Biochemist: The target is the lysine N-acyltransferase MbtK: MADLDLVHGWMHQPHVVPFWRLDLPRTELATYLTGATGDDHQDVLIGSVHGWPVSYWEVYWAQRDPLAVHYDAQPYDQGVHLLIGPPERTGRGLGRRLLSSLVAWQFARDARTTHVVAEPDIRNERVHRTFAACGFEARGEIDLPDKRALLMICDRDRLGDGRR

The starting minibinder is: MKVFTLKENFSEEDSDGKREKITPEEYQKVFEEMNKKSKEIYIYESGPDIEYALGFKDDDEEIVLELNKDGTIYKYKEKLN

Computed backbone of the complex, before any changes:
Amino acid sequence: MADLDLVHGWMHQPHVVPFWRLDLPRTELATYLTGATGDDHQDVLIGSVHGWPVSYWEVYWAQRDPLAVHYDAQPYDQGVHLLIGPPERTGRGLGRRLLSSLVAWQFARDARTTHVVAEPDIRNERVHRTFAACGFEARGEIDLPDKRALLMICDRDRLGDGRR
Amino acid sequence: MKVFTLKENFSEEDSDGKREKITPEEYQKVFEEMNKKSKEIYIYESGPDIEYALGFKDDDEEIVLELNKDGTIYKYKEKLN
């Protein structure tokens, strides 16, 4: 339950609420997290730096997600959603370091994965810059049931290559 | 829920006299086993020779999988305290 309190606090932060809309009472958020962690196409993670939890992540297999009908999804494409919880940790490059590392883990867990995809809300300009800094390229806007999003894709060859 | 921890420094040479070179097939098997078992993952930022290294916490030990840019793969254990 310590994870619940932590995530609950983050979901109520003003910079998180407009995009995640999970500013719920504890019991309702617990139901969401139980569902999210029980989904066999998805992993839920807490990201930490120096032993301090700072971020919440959902990673998923794109072909088994509704996103797959909006782009030419390959069989082992993976997706990612993130938030940085503490407001004082935003805007300092932390998201870029965490995202770069987690995407590397996504590629490491399955050599068949050639793309990692993201569909951040079109309004979330900070996170667009974070994805771009990690080698994601914008591929256009898409209409999802809950939001209008910018489809962004990272090719396996673009991550970890400091030359380009 | 899993926890991943970003690690900025990687000191594999000083702490592991029992590094085991493994095949890609063995890597995948160990990864799948430890990923299912462990609730805590360490992700090491890449370096000049290392593409990435992943740690899986198991009680007071860490199982590390190191993938090098030259294609070699190592498995080893570290004591966490």

Structural biologist: Every structure and binding outcome here is computed, and none is measured.

Biochemist: The first design puts tyrosine in place of the binder's Leu6 and phenylalanine in place of Ile41. Leu6 touches target Val49, Arg97 and Leu98, and Ile41 touches target Trp105. Is it true that predicted binding stays about equal?

Structural biologist: True, so the starting design remains the running best. Tyr6 trades target Val49 for Ser101, and Phe41 adds target Leu45. The binder's Phe4 loses target Leu98 and Glu8 loses a salt bridge, so gains and losses may cancel.

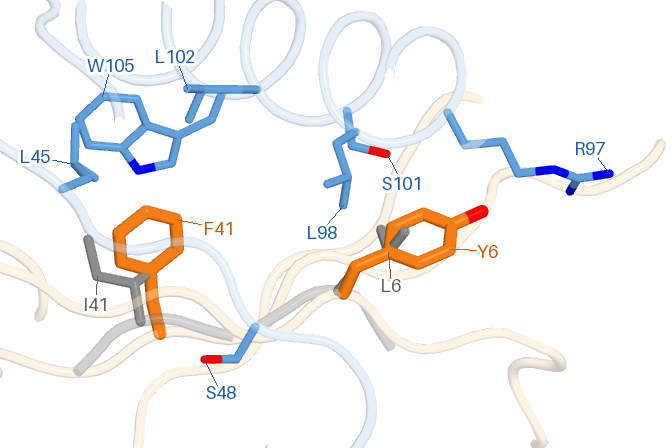
Tyrosine in place of Leu6 and phenylalanine in place of Ile41 near target Leu45, Arg97, Leu98 and Trp105, with old side chains gray, new ones orange and target residues blue. Throughout, dashed lines are the polar contacts of just the one model drawn; the discussion ignores those that don't recur across predictions.

Biochemist: Lys2, in the first strand, makes backbone hydrogen bonds with target Val44 and Ile46 and rests against Leu45. What happens with glutamate in its place?

Structural biologist: Predicted binding weakens, and we keep lysine. No reliable pose emerges, so contacts cannot explain it, though the reversed charge may be responsible.

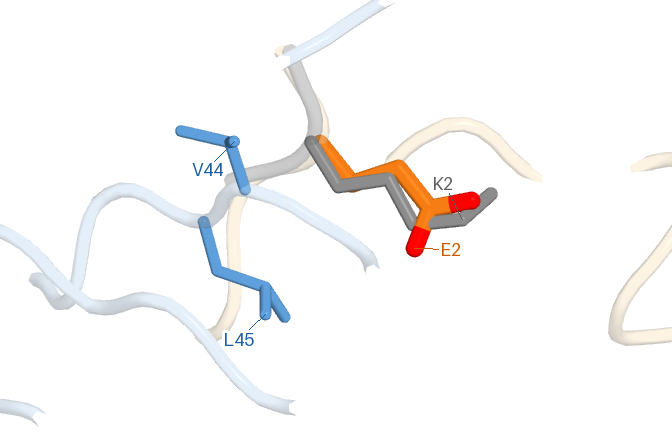
Glutamate in place of Lys2, with target Val44 and Leu45.

Biochemist: Glu8, in a loop, forms a salt bridge with target Arg97. Is modelled binding worse or better with aspartate there?

Structural biologist: Neither, and glutamate stays. The shorter aspartate hardly reaches Arg97, which suggests this bridge is dispensable.

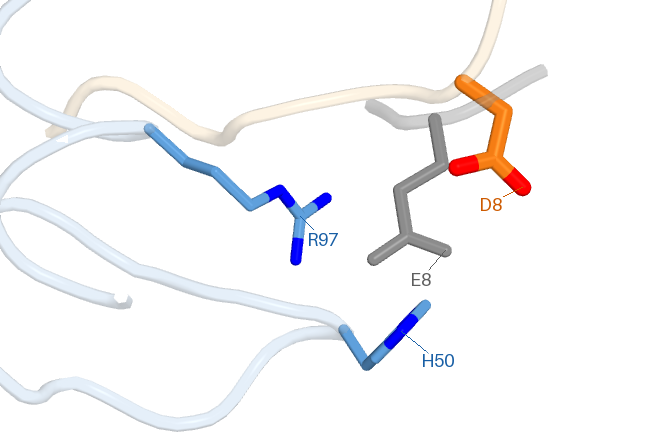
Aspartate in place of Glu8, with target His50 and Arg97.

Biochemist: Val3 only grazes target Ile46 and Ser48. How does histidine in its place affect the bound state?

Structural biologist: It is predicted to be stabilised, making this the running best. His3 lies against target Ile46 and hydrogen-bonds to target Asp3. A longer, polar side chain apparently reaches a partner that valine cannot.

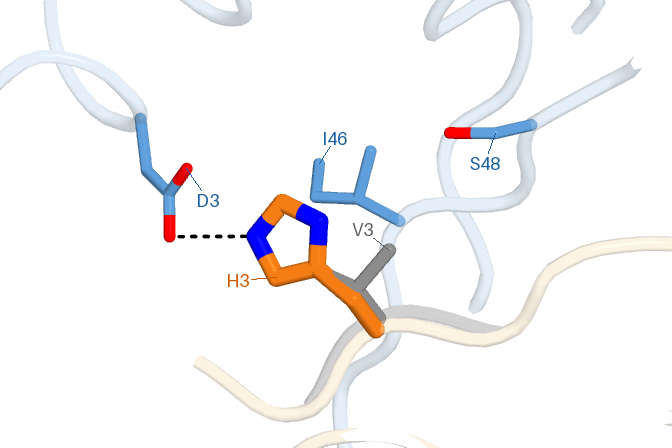
Histidine in place of Val3, with target Asp3, Ile46 and Ser48.

Biochemist: Take valine in place of Ile41, which sits in the second strand against target Trp105. My claim is that it binds about as well as the running best.

Structural biologist: False; it is predicted to bind worse, so isoleucine stays. Valine is a carbon shorter and scarcely meets Trp105, probably leaving a hydrophobic gap.

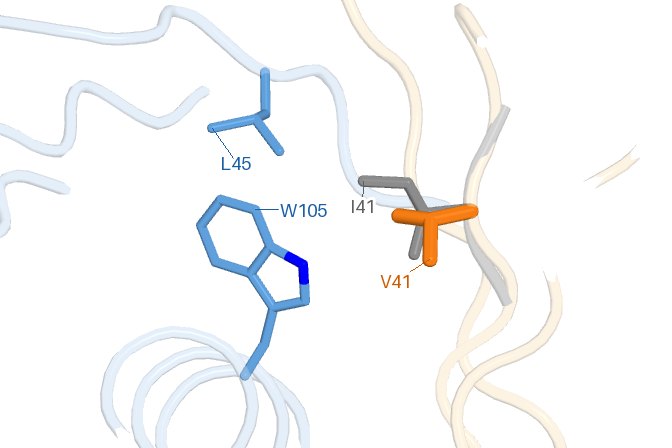
Valine in place of Ile41, with target Leu45 and Trp105.

Biochemist: What happens with tyrosine in place of His3, which contacts target Asp3 and Ile46?

Structural biologist: Very little in the prediction, and we keep histidine. Tyrosine preserves both contacts, including the hydrogen bond, so either polar ring seems to serve.

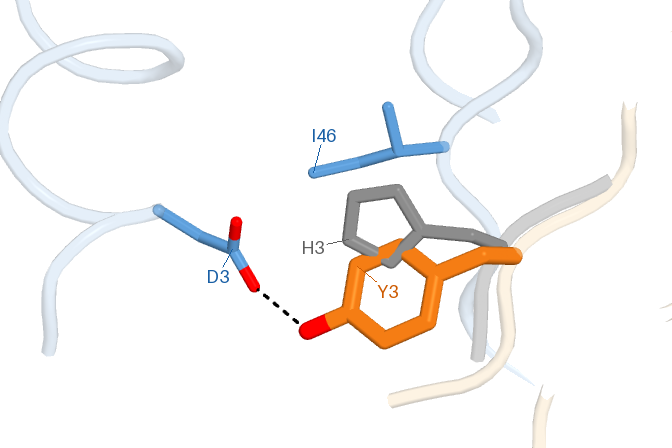
Tyrosine in place of His3, with target Asp3 and Ile46.

Biochemist: Now phenylalanine in place of Met1, which touches target Asp3, Val44, Ile46 and Tyr56, and aspartate in place of Glu45, which pairs with target Arg97. Worse or better?

Structural biologist: Far worse, by prediction, so neither is kept. Phe1 exchanges target Tyr56 for Leu33 and Thr37, while Asp45 makes no lasting contact. The broken salt bridge is a plausible cause, but the two changes cannot be separated.

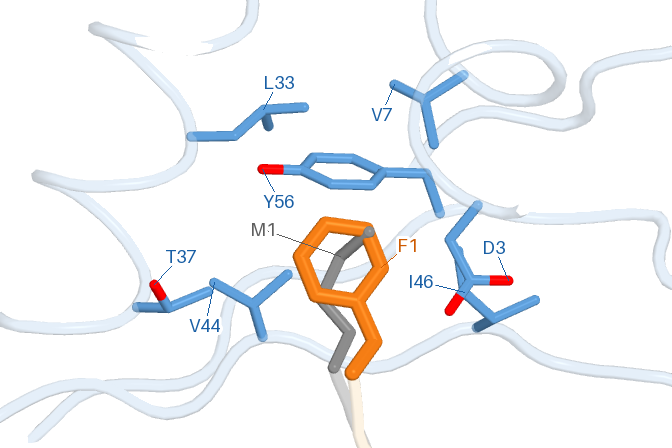
Phenylalanine in place of Met1, with target Asp3, Leu33, Thr37, Val44, Ile46 and Tyr56.

Biochemist: Phe31, on the binder's helix, lies against target Trp105 and Arg109, and Ile41 also meets Trp105. What is the impact of isoleucine in place of Phe31 with valine in place of Ile41?

Structural biologist: The modelled complex is destabilised, and the running best stands. Ile31 retains only Arg109, and Val41 hardly reaches Trp105. Val41 alone already weakens the prediction, so Ile31's share is unclear.

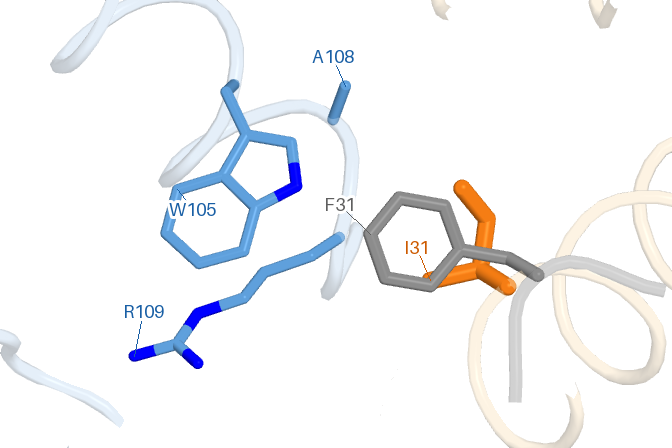
Isoleucine in place of Phe31, with target Trp105, Ala108 and Arg109.

Biochemist: Consider tyrosine in place of Lys2, beside target Leu45, and valine in place of His3, which bonds to target Asp3. True or false: binding is about equal?

Structural biologist: False; predicted binding is weaker, and both are dropped. Tyr2 keeps the backbone pairing and adds target Asp43, but Val3 gives up the hydrogen bond to Asp3. Undoing that earlier gain could be explanation enough.

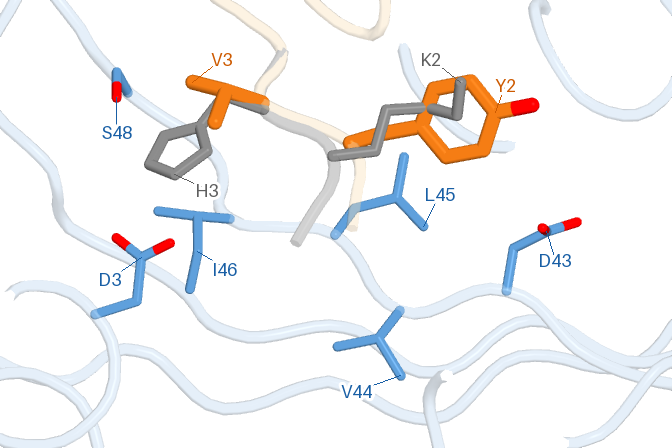
Tyrosine in place of Lys2 and valine in place of His3, with target Asp3, Asp43, Leu45 and Ile46.

Biochemist: What if we go with phenylalanine in place of Leu6, against target Val49, Arg97 and Leu98?

Structural biologist: Predicted binding falls sharply, so leucine stays. Phe6 leaves Val49 and Arg97 and touches target Leu98 and Ser101. The binder's Phe4 loses Leu98, and Glu45 loses its salt bridge. The earlier design with Tyr6 and Phe41 retains that bridge, so its loss may matter more than ring size.

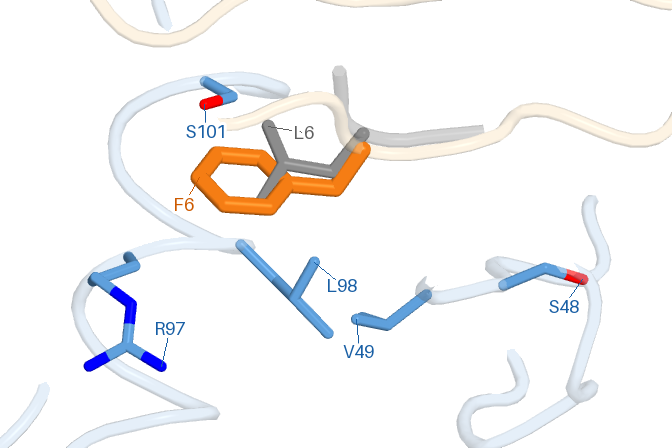
Phenylalanine in place of Leu6, with target Val49, Arg97, Leu98 and Ser101.

Biochemist: Leu54, in the third strand, touches target Trp105. Is binding worse or better with phenylalanine there?

Structural biologist: Better in the model, and this becomes the running best. Phe54 spans target Ala104, Trp105 and Ala108, and the binder's Phe31 also gains Ala108. The small alanines probably leave room on that helix for a broad ring.

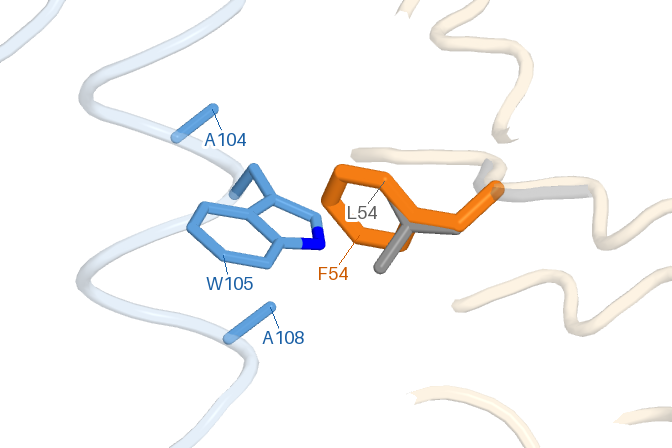
Phenylalanine in place of Leu54, with target Ala104, Trp105 and Ala108.

Biochemist: Lys21 sits in a loop with no stable target contact. How would you characterise the effect of glutamate in its place?

Structural biologist: The predicted stability is essentially unaltered, and lysine stays. Glu21 is also away from the interface. The binder's Met1 loses target Tyr56 and Tyr27 loses a hydrogen bond to target Ala108, at no evident cost.

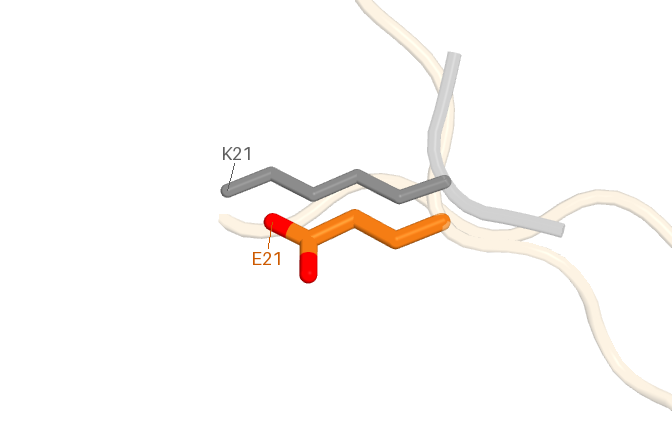
Glutamate in place of Lys21, with no target residue close enough to draw.

Biochemist: Next is methionine in place of Phe31, which covers target Trp105, Ala108 and Arg109, and serine in place of Asn35, which just brushes Trp105. I claim binding stays about equal.

Structural biologist: False; it is predicted to improve, and both changes enter the running best. Met31 keeps Ala108 and Arg109 but leaves Trp105. Ser35 hydrogen-bonds to Trp105 and sits against it and Arg109. The pair may fit this helix more closely, though neither change can take sole credit.

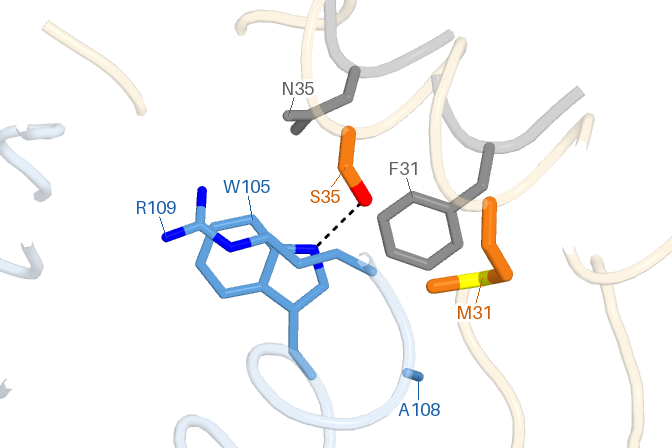
Methionine in place of Phe31 and serine in place of Asn35, with target Trp105, Ala108 and Arg109.

Biochemist: What happens with asparagine in place of Ser35, that partner of target Trp105 and Arg109, plus tryptophan in place of Phe56, which skims Trp105?

Structural biologist: Computed binding gets weaker, so we keep neither. Asn35 still hydrogen-bonds to Trp105 but loses Arg109, and Trp56 finds no steady partner. Either the lost packing or the bulkier ring could be responsible.

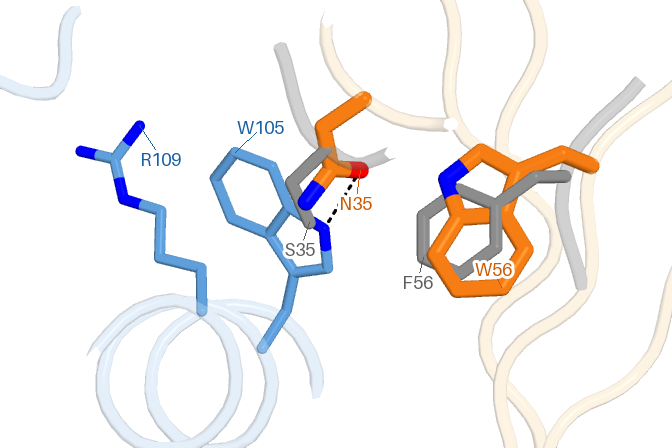
Asparagine in place of Ser35 and tryptophan in place of Phe56, with target Trp105 and Arg109.

Biochemist: Glu32, on the helix, lies near the similarly charged target Asp110. Is asparagine there worse or better?

Structural biologist: Neither, according to the prediction, so glutamate remains. Asn32 removes the like-charge pairing and hydrogen-bonds to the backbone of target Arg109. The contacts don't explain why this brings no gain.

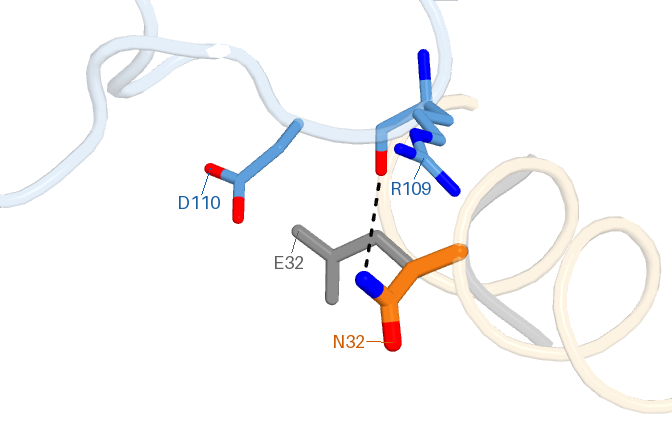
Asparagine in place of Glu32, with target Arg109 and Asp110.

Biochemist: Phe4 nestles among target Leu45, Ile46, Gly47, Trp57, Leu98 and Leu102, while Leu6 meets Val49, Arg97 and Leu98. How does the bound state respond to isoleucine in place of Phe4 and serine in place of Leu6?

Structural biologist: It is greatly destabilised in the model, and both are discarded. Ile4 touches target Leu45, Leu102 and Trp105 but loses Trp57 and Leu98. Ser6 hydrogen-bonds to Arg97 but gives up leucine's packing. Together they probably underfill a hydrophobic groove.

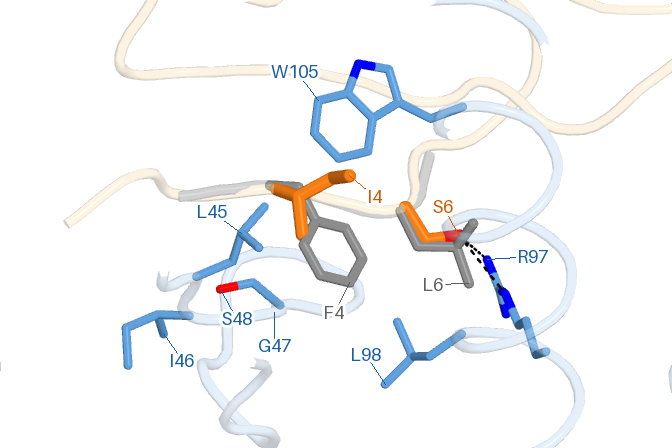
Isoleucine in place of Phe4 and serine in place of Leu6, with target Leu45, Arg97, Leu98 and Trp105.

Biochemist: Put leucine in place of Phe54, which spans target Ala104, Trp105 and Ala108. True or false: it matches the running best?

Structural biologist: False; it is predicted to bind far worse, and phenylalanine stays. Leu54 touches only Trp105, and the binder's Tyr52 shifts from Ala104 to Ala108. This supports the idea that the ring fills space over those alanines.

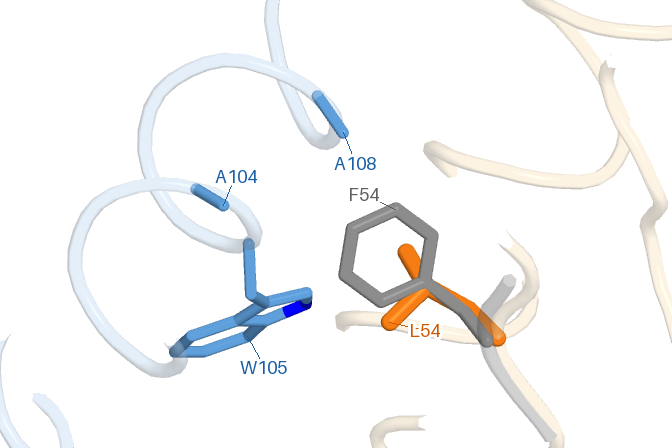
Leucine in place of Phe54, with target Ala104, Trp105 and Ala108.

Biochemist: What happens with threonine in place of Phe4, in that pocket around target Trp57, Leu98 and Leu102?

Structural biologist: Predicted binding drops steeply, so phenylalanine is retained. Thr4 keeps the backbone hydrogen bonds to target Ile46 and Ser48 but packs only against Leu45. Strand pairing evidently cannot make up for a vacated pocket.

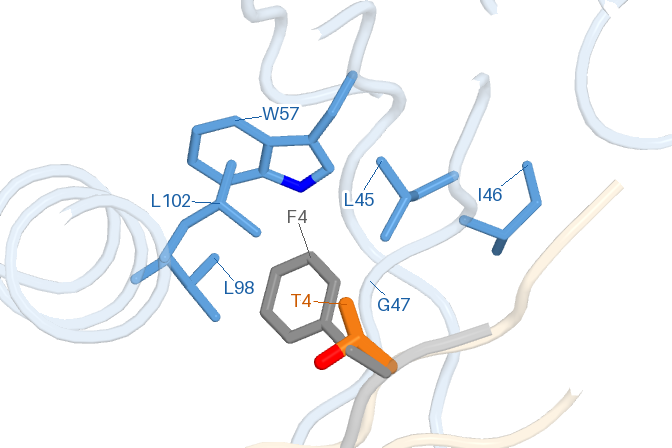
Threonine in place of Phe4, with target Leu45, Gly47, Trp57, Leu98 and Leu102.

Biochemist: Which design is best overall?

Structural biologist: The one carrying His3, Met31, Ser35 and Phe54, which has a confidently modelled interface and is predicted to bind far better than the start: MKHFTLKENFSEEDSDGKREKITPEEYQKVMEEMSKKSKEIYIYESGPDIEYAFGFKDDDEEIVLELNKDGTIYKYKEKLN

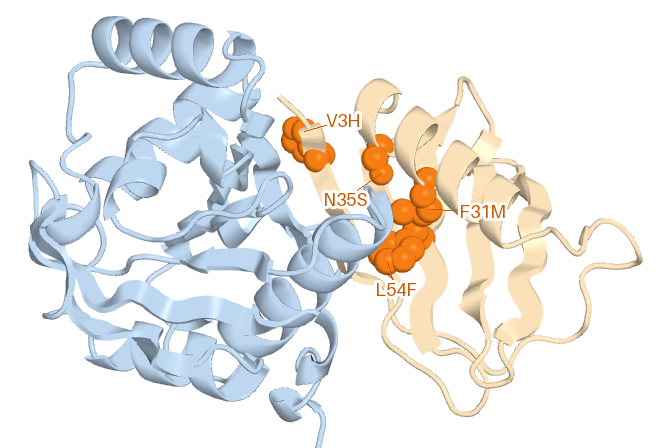
The final complex, with the target pale blue, the binder pale orange and side chains that differ from the start as orange spheres.

Biochemist: So what does this target want from a binder?

Structural biologist: The predictions favor a strand whose positions 2, 4 and 6 pair with the backbone of target Val44, Ile46 and Ser48. That strand does best with phenylalanine filling the pocket at 4, leucine at 6, and a polar ring at 3 to reach target Asp3.

Around target Trp105, they favor phenylalanine at binder position 54, isoleucine over valine at 41, and Met31 together with Ser35. Glu45's bridge to target Arg97 looks worth preserving, although it is never changed alone. Binder positions 8, 21 and 32 tolerate the changes tried.

They argue against glutamate at 2, phenylalanine at 6, and smaller side chains at 4, 41 or 54.